The target is a DNA-binding transcriptional regulator from Synergistota, or possibly one domain of it.

Target sequence: MMDGEKRRYNILENLKQTSIPLSGSLLADAYGVSRQVIVQDIALLRAQKHDILSTNSGYILKIPSRPQRLFYVVHDDESILDELFTIVDLGGHIIDVQIQHPAYGNFAAMLNVRSRKDAEKLMESISSGRSRPLKNLTQNRHCHLVEAETEEDLNIIESELRRKGYLCD

Starting nanobody, numbered sequentially along the chain: QVQLQESGGGLVQAGGSLRLSCAVSGISLSGILMYWYRQAPGKQRELVAIIGNGGGAQYADSAKGRFTISRDNTKNTVYLQMDNLKPEDTAVYYCNAFDGTARYWGQGTQVTVSS

Predicted complex (target, then binder):
Amino acid sequence: MMDGEKRRYNILENLKQTSIPLSGSLLADAYGVSRQVIVQDIALLRAQKHDILSTNSGYILKIPSRPQRLFYVVHDDESILDELFTIVDLGGHIIDVQIQHPAYGNFAAMLNVRSRKDAEKLMESISSGRSRPLKNLTQNRHCHLVEAETEEDLNIIESELRRKGYLCD
Amino acid sequence: QVQLQESGGGLVQAGGSLRLSCAVSGISLSGILMYWYRQAPGKQRELVAIIGNGGGAQYADSAKGRFTISRDNTKNTVYLQMDNLKPEDTAVYYCNAFDGTARYWGQGTQVTVSS
Repeated sequence: MMDGEKRRYNILENLKQTSIPLSGSLLADAYGVSRQVIVQDIALLRAQKHDILSTNSGYILKIPSRPQRLFYVVHDDESILDELFTIVDLGGHIIDVQIQHPAYGNFAAMLNVRSRKDAEKLMESISSGRSRPLKNLTQNRHCHLVEAETEEDLNIIESELRRKGYLCD
Repeated sequence: QVQLQESGGGLVQAGGSLRLSCAVSGISLSGILMYWYRQAPGKQRELVAIIGNGGGAQYADSAKGRFTISRDNTKNTVYLQMDNLKPEDTAVYYCNAFDGTARYWGQGTQVTVSS
């Protein structure tokens, strides 16, 4: 059984996930409640200061955007941990790793590395043989989508990656 | 434990079709939204389609008219039928669910559309 507080939390989290408006009909169907209950839920979420906009197509949550940037990098296996530390120590969140392979096409994997601890867990998986670094398929060339609090943070991250010789843009 | 496992990707020529599957175990799909996302190299992850438990669906503009999301509750599986595929549809496709406590992602399935 899902009470109204849990339902509203789920609505909010789903609004964060989507780049398109979520219709009240979709939400009502998903949670097995009336359209009117969803209207009441949105009103309560607005009263809690969530900036939810109503559109002709549904509801959208307006959240402050966090800047993102793609970093095209190249380095060997010995430098993986230093690359990851460099980014997270400067406030970066490493969302993924991506490669373009001429024969096998394009590959991506979610990483979600936000801390040194996350980076060390990733390296442990690679060292134990449970995972292979995706970059090895493309001569150590790969791309990270990185998110940070400000564009200035991303500029600092870019400068430090360039100073260390990791960028290949 | 909760698992989402995508399948059905592959290499296809432009204009072709693929049907992706997302098998879900360890949770009930009742009361949650299921999503398909995709991520092309060097680009941000983007929403493709959403489906509710009763089968109501919404689509991103890039998918409207070409993709159909559906579900089979007896198999606890969500599908993405992709028709008239274009090279720009080349991406890793992920299914996603949020059960009210945690958000789950599959490992993804590669779709490559050659010209």

Every structure and binding effect here is a model's prediction, not a measurement.

Problem: Binder Ile50, in CDR2, rests against target Ile20 and Leu26. Would Ile50→Phe be considered affinity-maturing?

Solution: No, predicted affinity erodes sharply, and no reliable complex emerges. The ring is probably too bulky for this hydrophobic spot. The starting design remains the current lead.

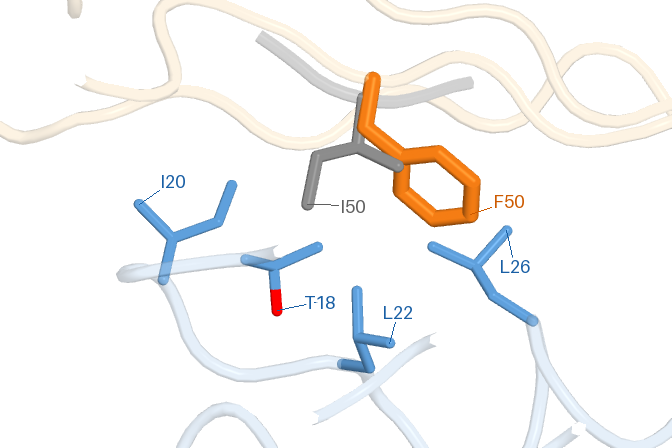
Ile50→Phe near target Ile20 and Leu26, with the old side chain gray, the new one orange and target residues blue. Each close-up shows one of several predicted models, with close polar atoms joined by dashes; only those that persist from model to model count as bonds in the text.

Problem: Does Gly52→Ala + Asn53→Gly + Gly56→Ser bind more tightly or more loosely? All three CDR2 residues only graze the target helix around Asp29.

Solution: More tightly, the model predicts, and this becomes the current lead. Ala52 nestles against target Leu26, Asp29 and Ala30, while Gly53 stays peripheral. Ser56 touches Leu26 and hydrogen-bonds to Asp29 through both backbone and side chain. Small side chains seem to fill gaps here, though the mutations share the credit.

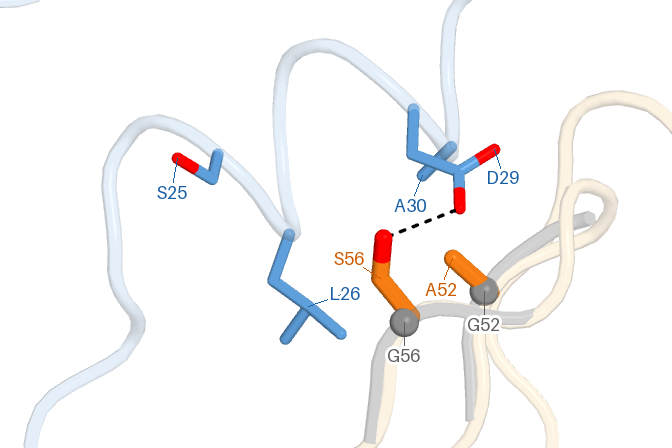
Gly52→Ala and Gly56→Ser beside target Leu26, Asp29 and Ala30.

Problem: Binder Phe98, in CDR3, lies on the target's helical Tyr9, Asn10 and Glu13. What would you expect Phe98→Leu to do?

Solution: Probably nothing to predicted binding, so it is set aside. Leucine contacts target Glu13 and Asn14 instead, apparently an even trade.

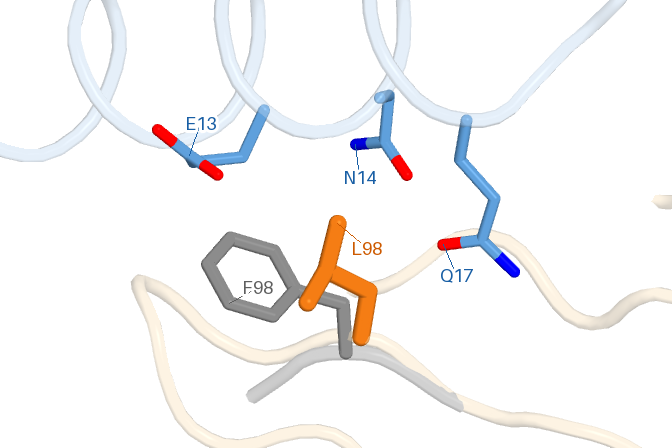
Phe98→Leu with target Glu13, Asn14 and Gln17.

Problem: CDR3's Gly100 brushes target Tyr9 and Asn10. Does Gly100→Ile reduce binding?

Solution: No, predicted binding holds, and the current lead stays. Isoleucine reaches target Lys6 and Tyr9, but these contacts may be too exposed to help.

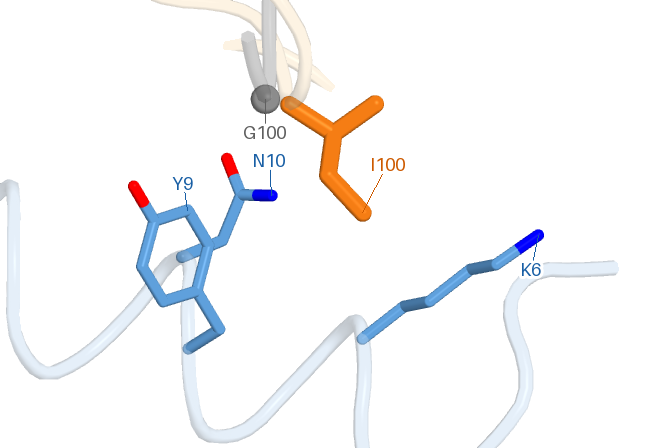
Gly100→Ile near target Lys6, Tyr9 and Asn10.

Problem: Is binding diminished by Gln58→Tyr + Phe98→Leu + Arg103→Ser? Binder Gln58 hydrogen-bonds to target Pro21 and Ser23 and touches Leu22 and Leu26. Phe98 lies as before, and Arg103 bonds to target Asn14 and Gln17.

Solution: No, it is predicted to be enhanced, and all three carry forward. Tyr58 leans on target Ile20, which binder Ile50 releases, while Leu98 covers Glu13, Asn14 and Gln17. Ser103 makes little contact, but binder Gly100 gains a backbone bond to target Asn10, and Thr101 settles on Tyr9 and Glu13. CDR3 may sit better overall, though no single mutation can be credited.

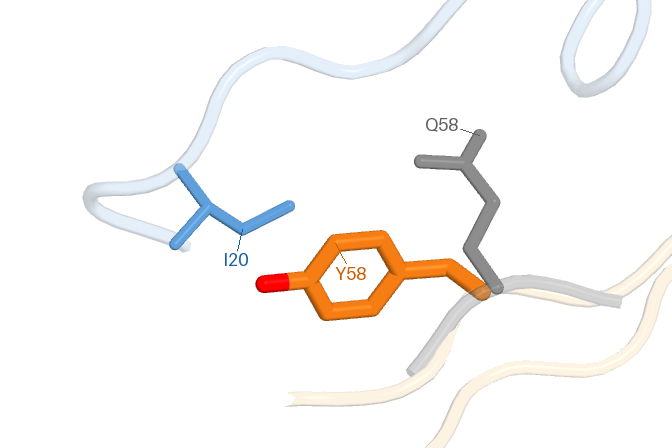
Gln58→Tyr beside target Ile20.

Problem: Is complex formation favored by Tyr35→Phe + Ser56→Lys + Leu98→Tyr? In CDR1, Tyr35 hydrogen-bonds to target Asn14 and touches Gln17 and Thr18. Ser56 holds target Asp29, and Leu98 spans Glu13 to Gln17.

Solution: It is heavily disfavored in the prediction, with no dependable pose, and is dropped. Two hydrogen-bonding hydroxyls disappear and position 98 grows, any of which could be responsible.

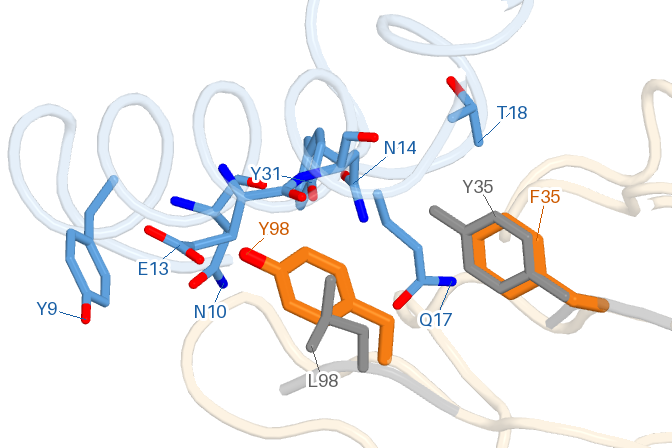
Tyr35→Phe and Leu98→Tyr, overlaid on the earlier pose near target Glu13, Asn14 and Gln17.

Problem: Binder Ser56 touches target Leu26 and bonds twice to Asp29. Would Ser56→Gly mature affinity?

Solution: No, predicted affinity falls, so serine stays. Glycine keeps only the backbone bond to target Asp29, suggesting that serine's side chain contributed to the earlier CDR2 gain.

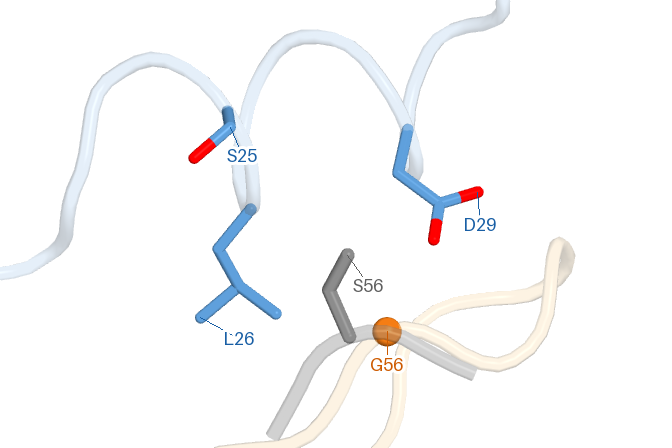
Ser56→Gly with target Leu26 and Asp29.

Problem: Does Gly31→Val + Tyr35→Ser + Ala57→Trp tighten or loosen binding? CDR1's Gly31 bonds backbone to backbone with target Ala30, Tyr35 bonds to Asn14, and CDR2's Ala57 skims Leu26.

Solution: Predicted binding is far looser, and the candidate is discarded without a credible pose. Serine probably cannot reach target Asn14, and the two larger residues may crowd the interface.

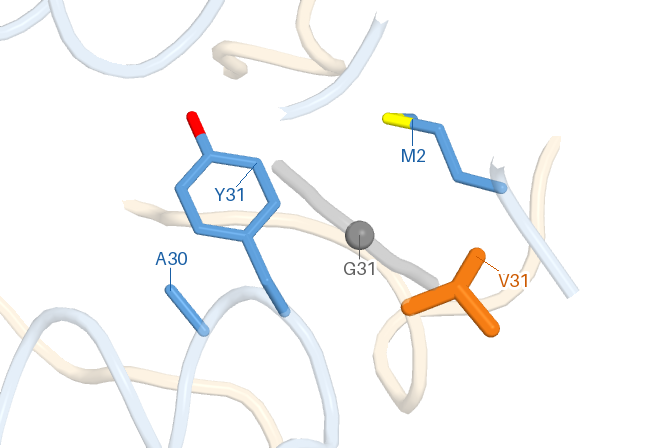
Gly31→Val near target Met2, Ala30 and Tyr31.

Problem: What might Gly31→Val + Gly54→Asp + Leu98→Thr do? The two binder glycines bond through their backbones to target Ala30 and Asp29, respectively, while Leu98 covers Glu13, Asn14 and Gln17.

Solution: Probably weaken binding greatly; the model finds no convincing complex, and the current lead stands. Repulsion between binder Asp54 and target Asp29 is one plausible cause among several.

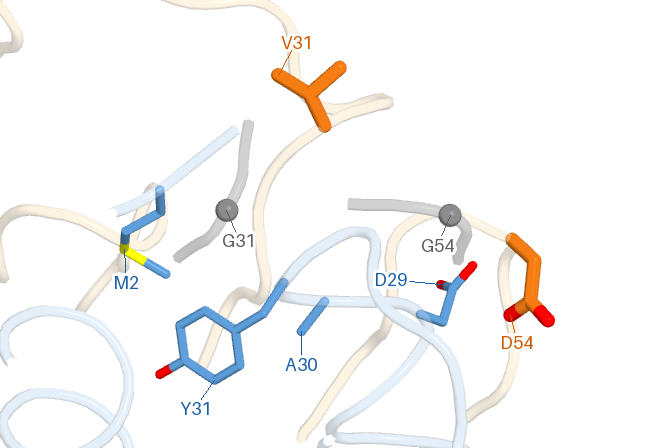
Gly31→Val and Gly54→Asp near target Asp29, Ala30 and Tyr31.

Problem: CDR3's Asp99 makes only glancing contact with target Asn10. Does Asp99→Lys reduce binding?

Solution: No, it increases predicted binding and joins the current lead. Lysine has no persistent target contact, so the contacts leave this gain unexplained.

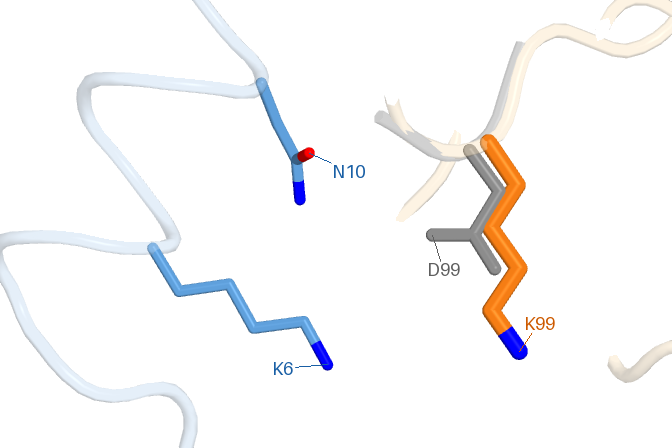
Asp99→Lys near target Lys6 and Asn10.

Problem: Is binding diminished by Gly53→Asn + Ser56→Gly + Tyr58→Gln, all reversions? Binder Gly53 grazes target Asp29 and Ala30, Ser56 grips Asp29, and Tyr58 rests on Ile20.

Solution: Yes, predicted binding is diminished, and none is kept. Gln58 recovers its bonds to target Pro21 and Ser23, and Asn53 hardly engages. Gly56 again lacks the side-chain bond to Asp29, which may be enough to explain the decline.

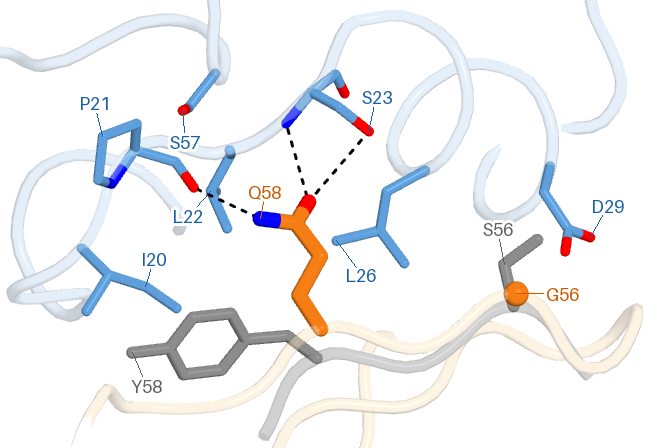
Ser56→Gly and Tyr58→Gln with target Ile20, Pro21, Ser23 and Asp29.

Problem: Is complex formation favored by Ile32→Met + Leu33→Tyr + Tyr58→Trp? In CDR1, Ile32 brushes target Ala30, and Leu33 fits among Asn14, Leu26 and Ala30. Tyr58 contacts target Ile20.

Solution: The model strongly disfavors it and offers no trustworthy pose, so the current lead is unchanged. Tyrosine may overfill leucine's niche, though the other mutations could also contribute.

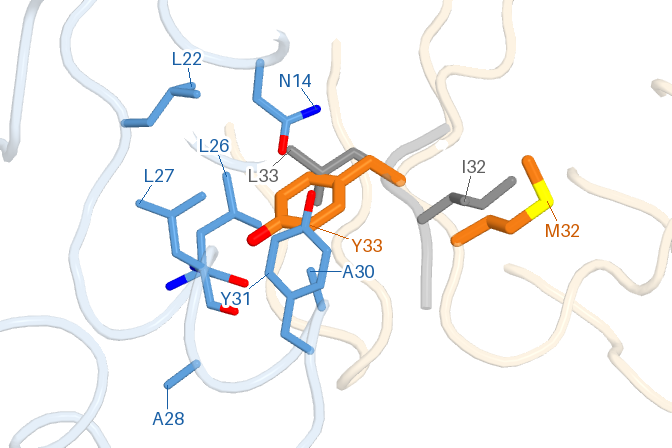
Ile32→Met and Leu33→Tyr, overlaid on the earlier pose near target Asn14, Leu26 and Ala30.

Problem: Binder Leu98 now sits against target Glu13 and Gln17. Would Leu98→Tyr alone be affinity-maturing?

Solution: No, computed affinity drops steeply, and leucine stays. Tyr98 hydrogen-bonds to target Gln17, but binder Tyr35 loses its bond to Asn14, and Tyr37 its bond to Gln17. Since phenylalanine was tolerated in an earlier design, the added hydroxyl may be what disturbs this network.

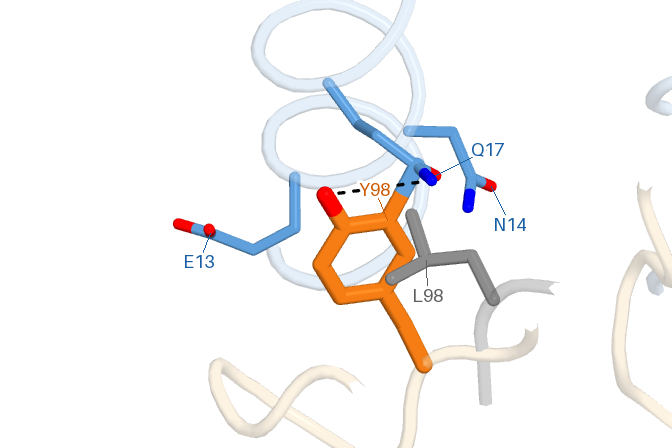
Leu98→Tyr with target Glu13, Asn14 and Gln17.

Problem: Binder Thr101 lies against target Tyr9 and Glu13. Does Thr101→Ser bind more tightly or more loosely?

Solution: Neither; it is predicted to bind about as well, and threonine is retained. Serine still touches target Glu13 and gains a hydrogen bond to Tyr9, perhaps offset by binder Gly100 losing its bond to Asn10.

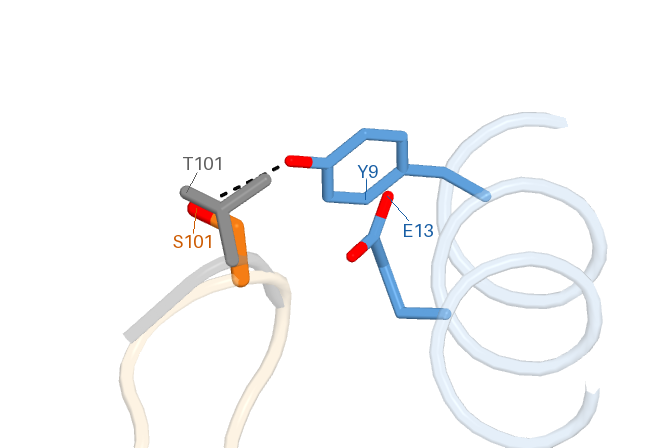
Thr101→Ser beside target Tyr9 and Glu13.

Problem: What would you expect from Tyr35→Ala + Leu98→Ile + Thr101→Asn? Together, the old residues contact target Tyr9, Glu13, Asn14, Gln17 and Thr18.

Solution: Much weaker predicted binding, with no settled pose, so it goes no further. Losing Tyr35's ring and its bond to target Asn14 is a likely factor, though never tested alone.

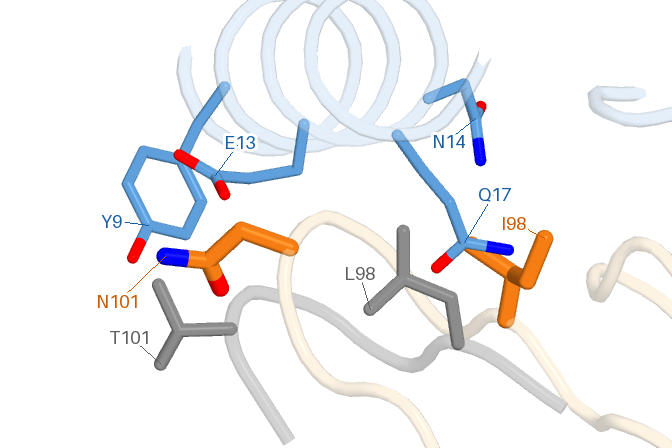
Leu98→Ile and Thr101→Asn, overlaid on the earlier pose near target Tyr9, Glu13 and Gln17.

Problem: Does Gly31→Leu + Tyr58→Phe + Leu98→Thr reduce binding? Binder Gly31 now skims target Met2, Ala30 and Tyr31. Tyr58 touches target Ile20, and Leu98 touches Glu13 and Gln17.

Solution: Yes, by a wide margin in the prediction, and it is rejected. Leu31 meets target Tyr31, Phe58 keeps Ile20, and Thr98 and Tyr35 both bond to Gln17. Losing leucine's packing at 98 may matter, but the contacts do not settle it.

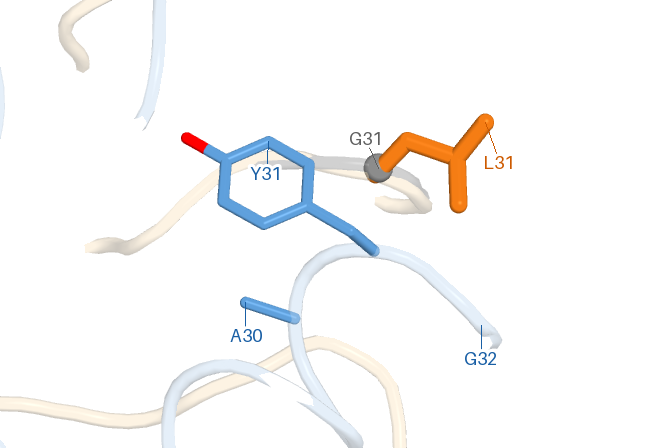
Gly31→Leu near target Ala30, Tyr31 and Gly32.

The best design carries Gly52→Ala + Asn53→Gly + Gly56→Ser + Gln58→Tyr + Phe98→Leu + Asp99→Lys + Arg103→Ser and is predicted to bind far better than the start.

Final sequence: QVQLQESGGGLVQAGGSLRLSCAVSGISLSGILMYWYRQAPGKQRELVAIIAGGGSAYYADSAKGRFTISRDNTKNTVYLQMDNLKPEDTAVYYCNALKGTASYWGQGTQVTVSS

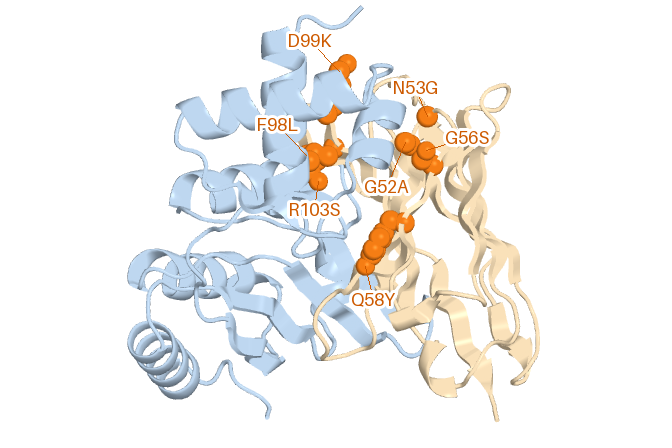
The final complex, with the target pale blue, the binder pale orange and mutated side chains as orange spheres.

So what does this target want? Around its Asp29, the predictions favor a compact CDR2: alanine at 52, backbone bonds from Gly54 and Gly55, and above all serine at 56. Its hydrophobic Ile20 and Leu26 suit binder Leu33, Leu47 and Tyr58, with isoleucine rather than phenylalanine nearby at 50.

Along the target helix from Tyr9 to Gln17, the model favors hydrogen bonds from binder Tyr35, Tyr37 and Asn96, a nonpolar leucine or phenylalanine at 98, and threonine or serine at 101. It also prefers lysine to aspartate at 99. Framework Gln39, Pro41, Gln44 and Tyr94 contact the target's strands but were never varied.

The predictions argue against tyrosine at 98 and glycine at 56. Every candidate that replaced binder Gly31, Leu33, Tyr35 or Gly54 also fared much worse, though always alongside other mutations, so those warnings are less certain.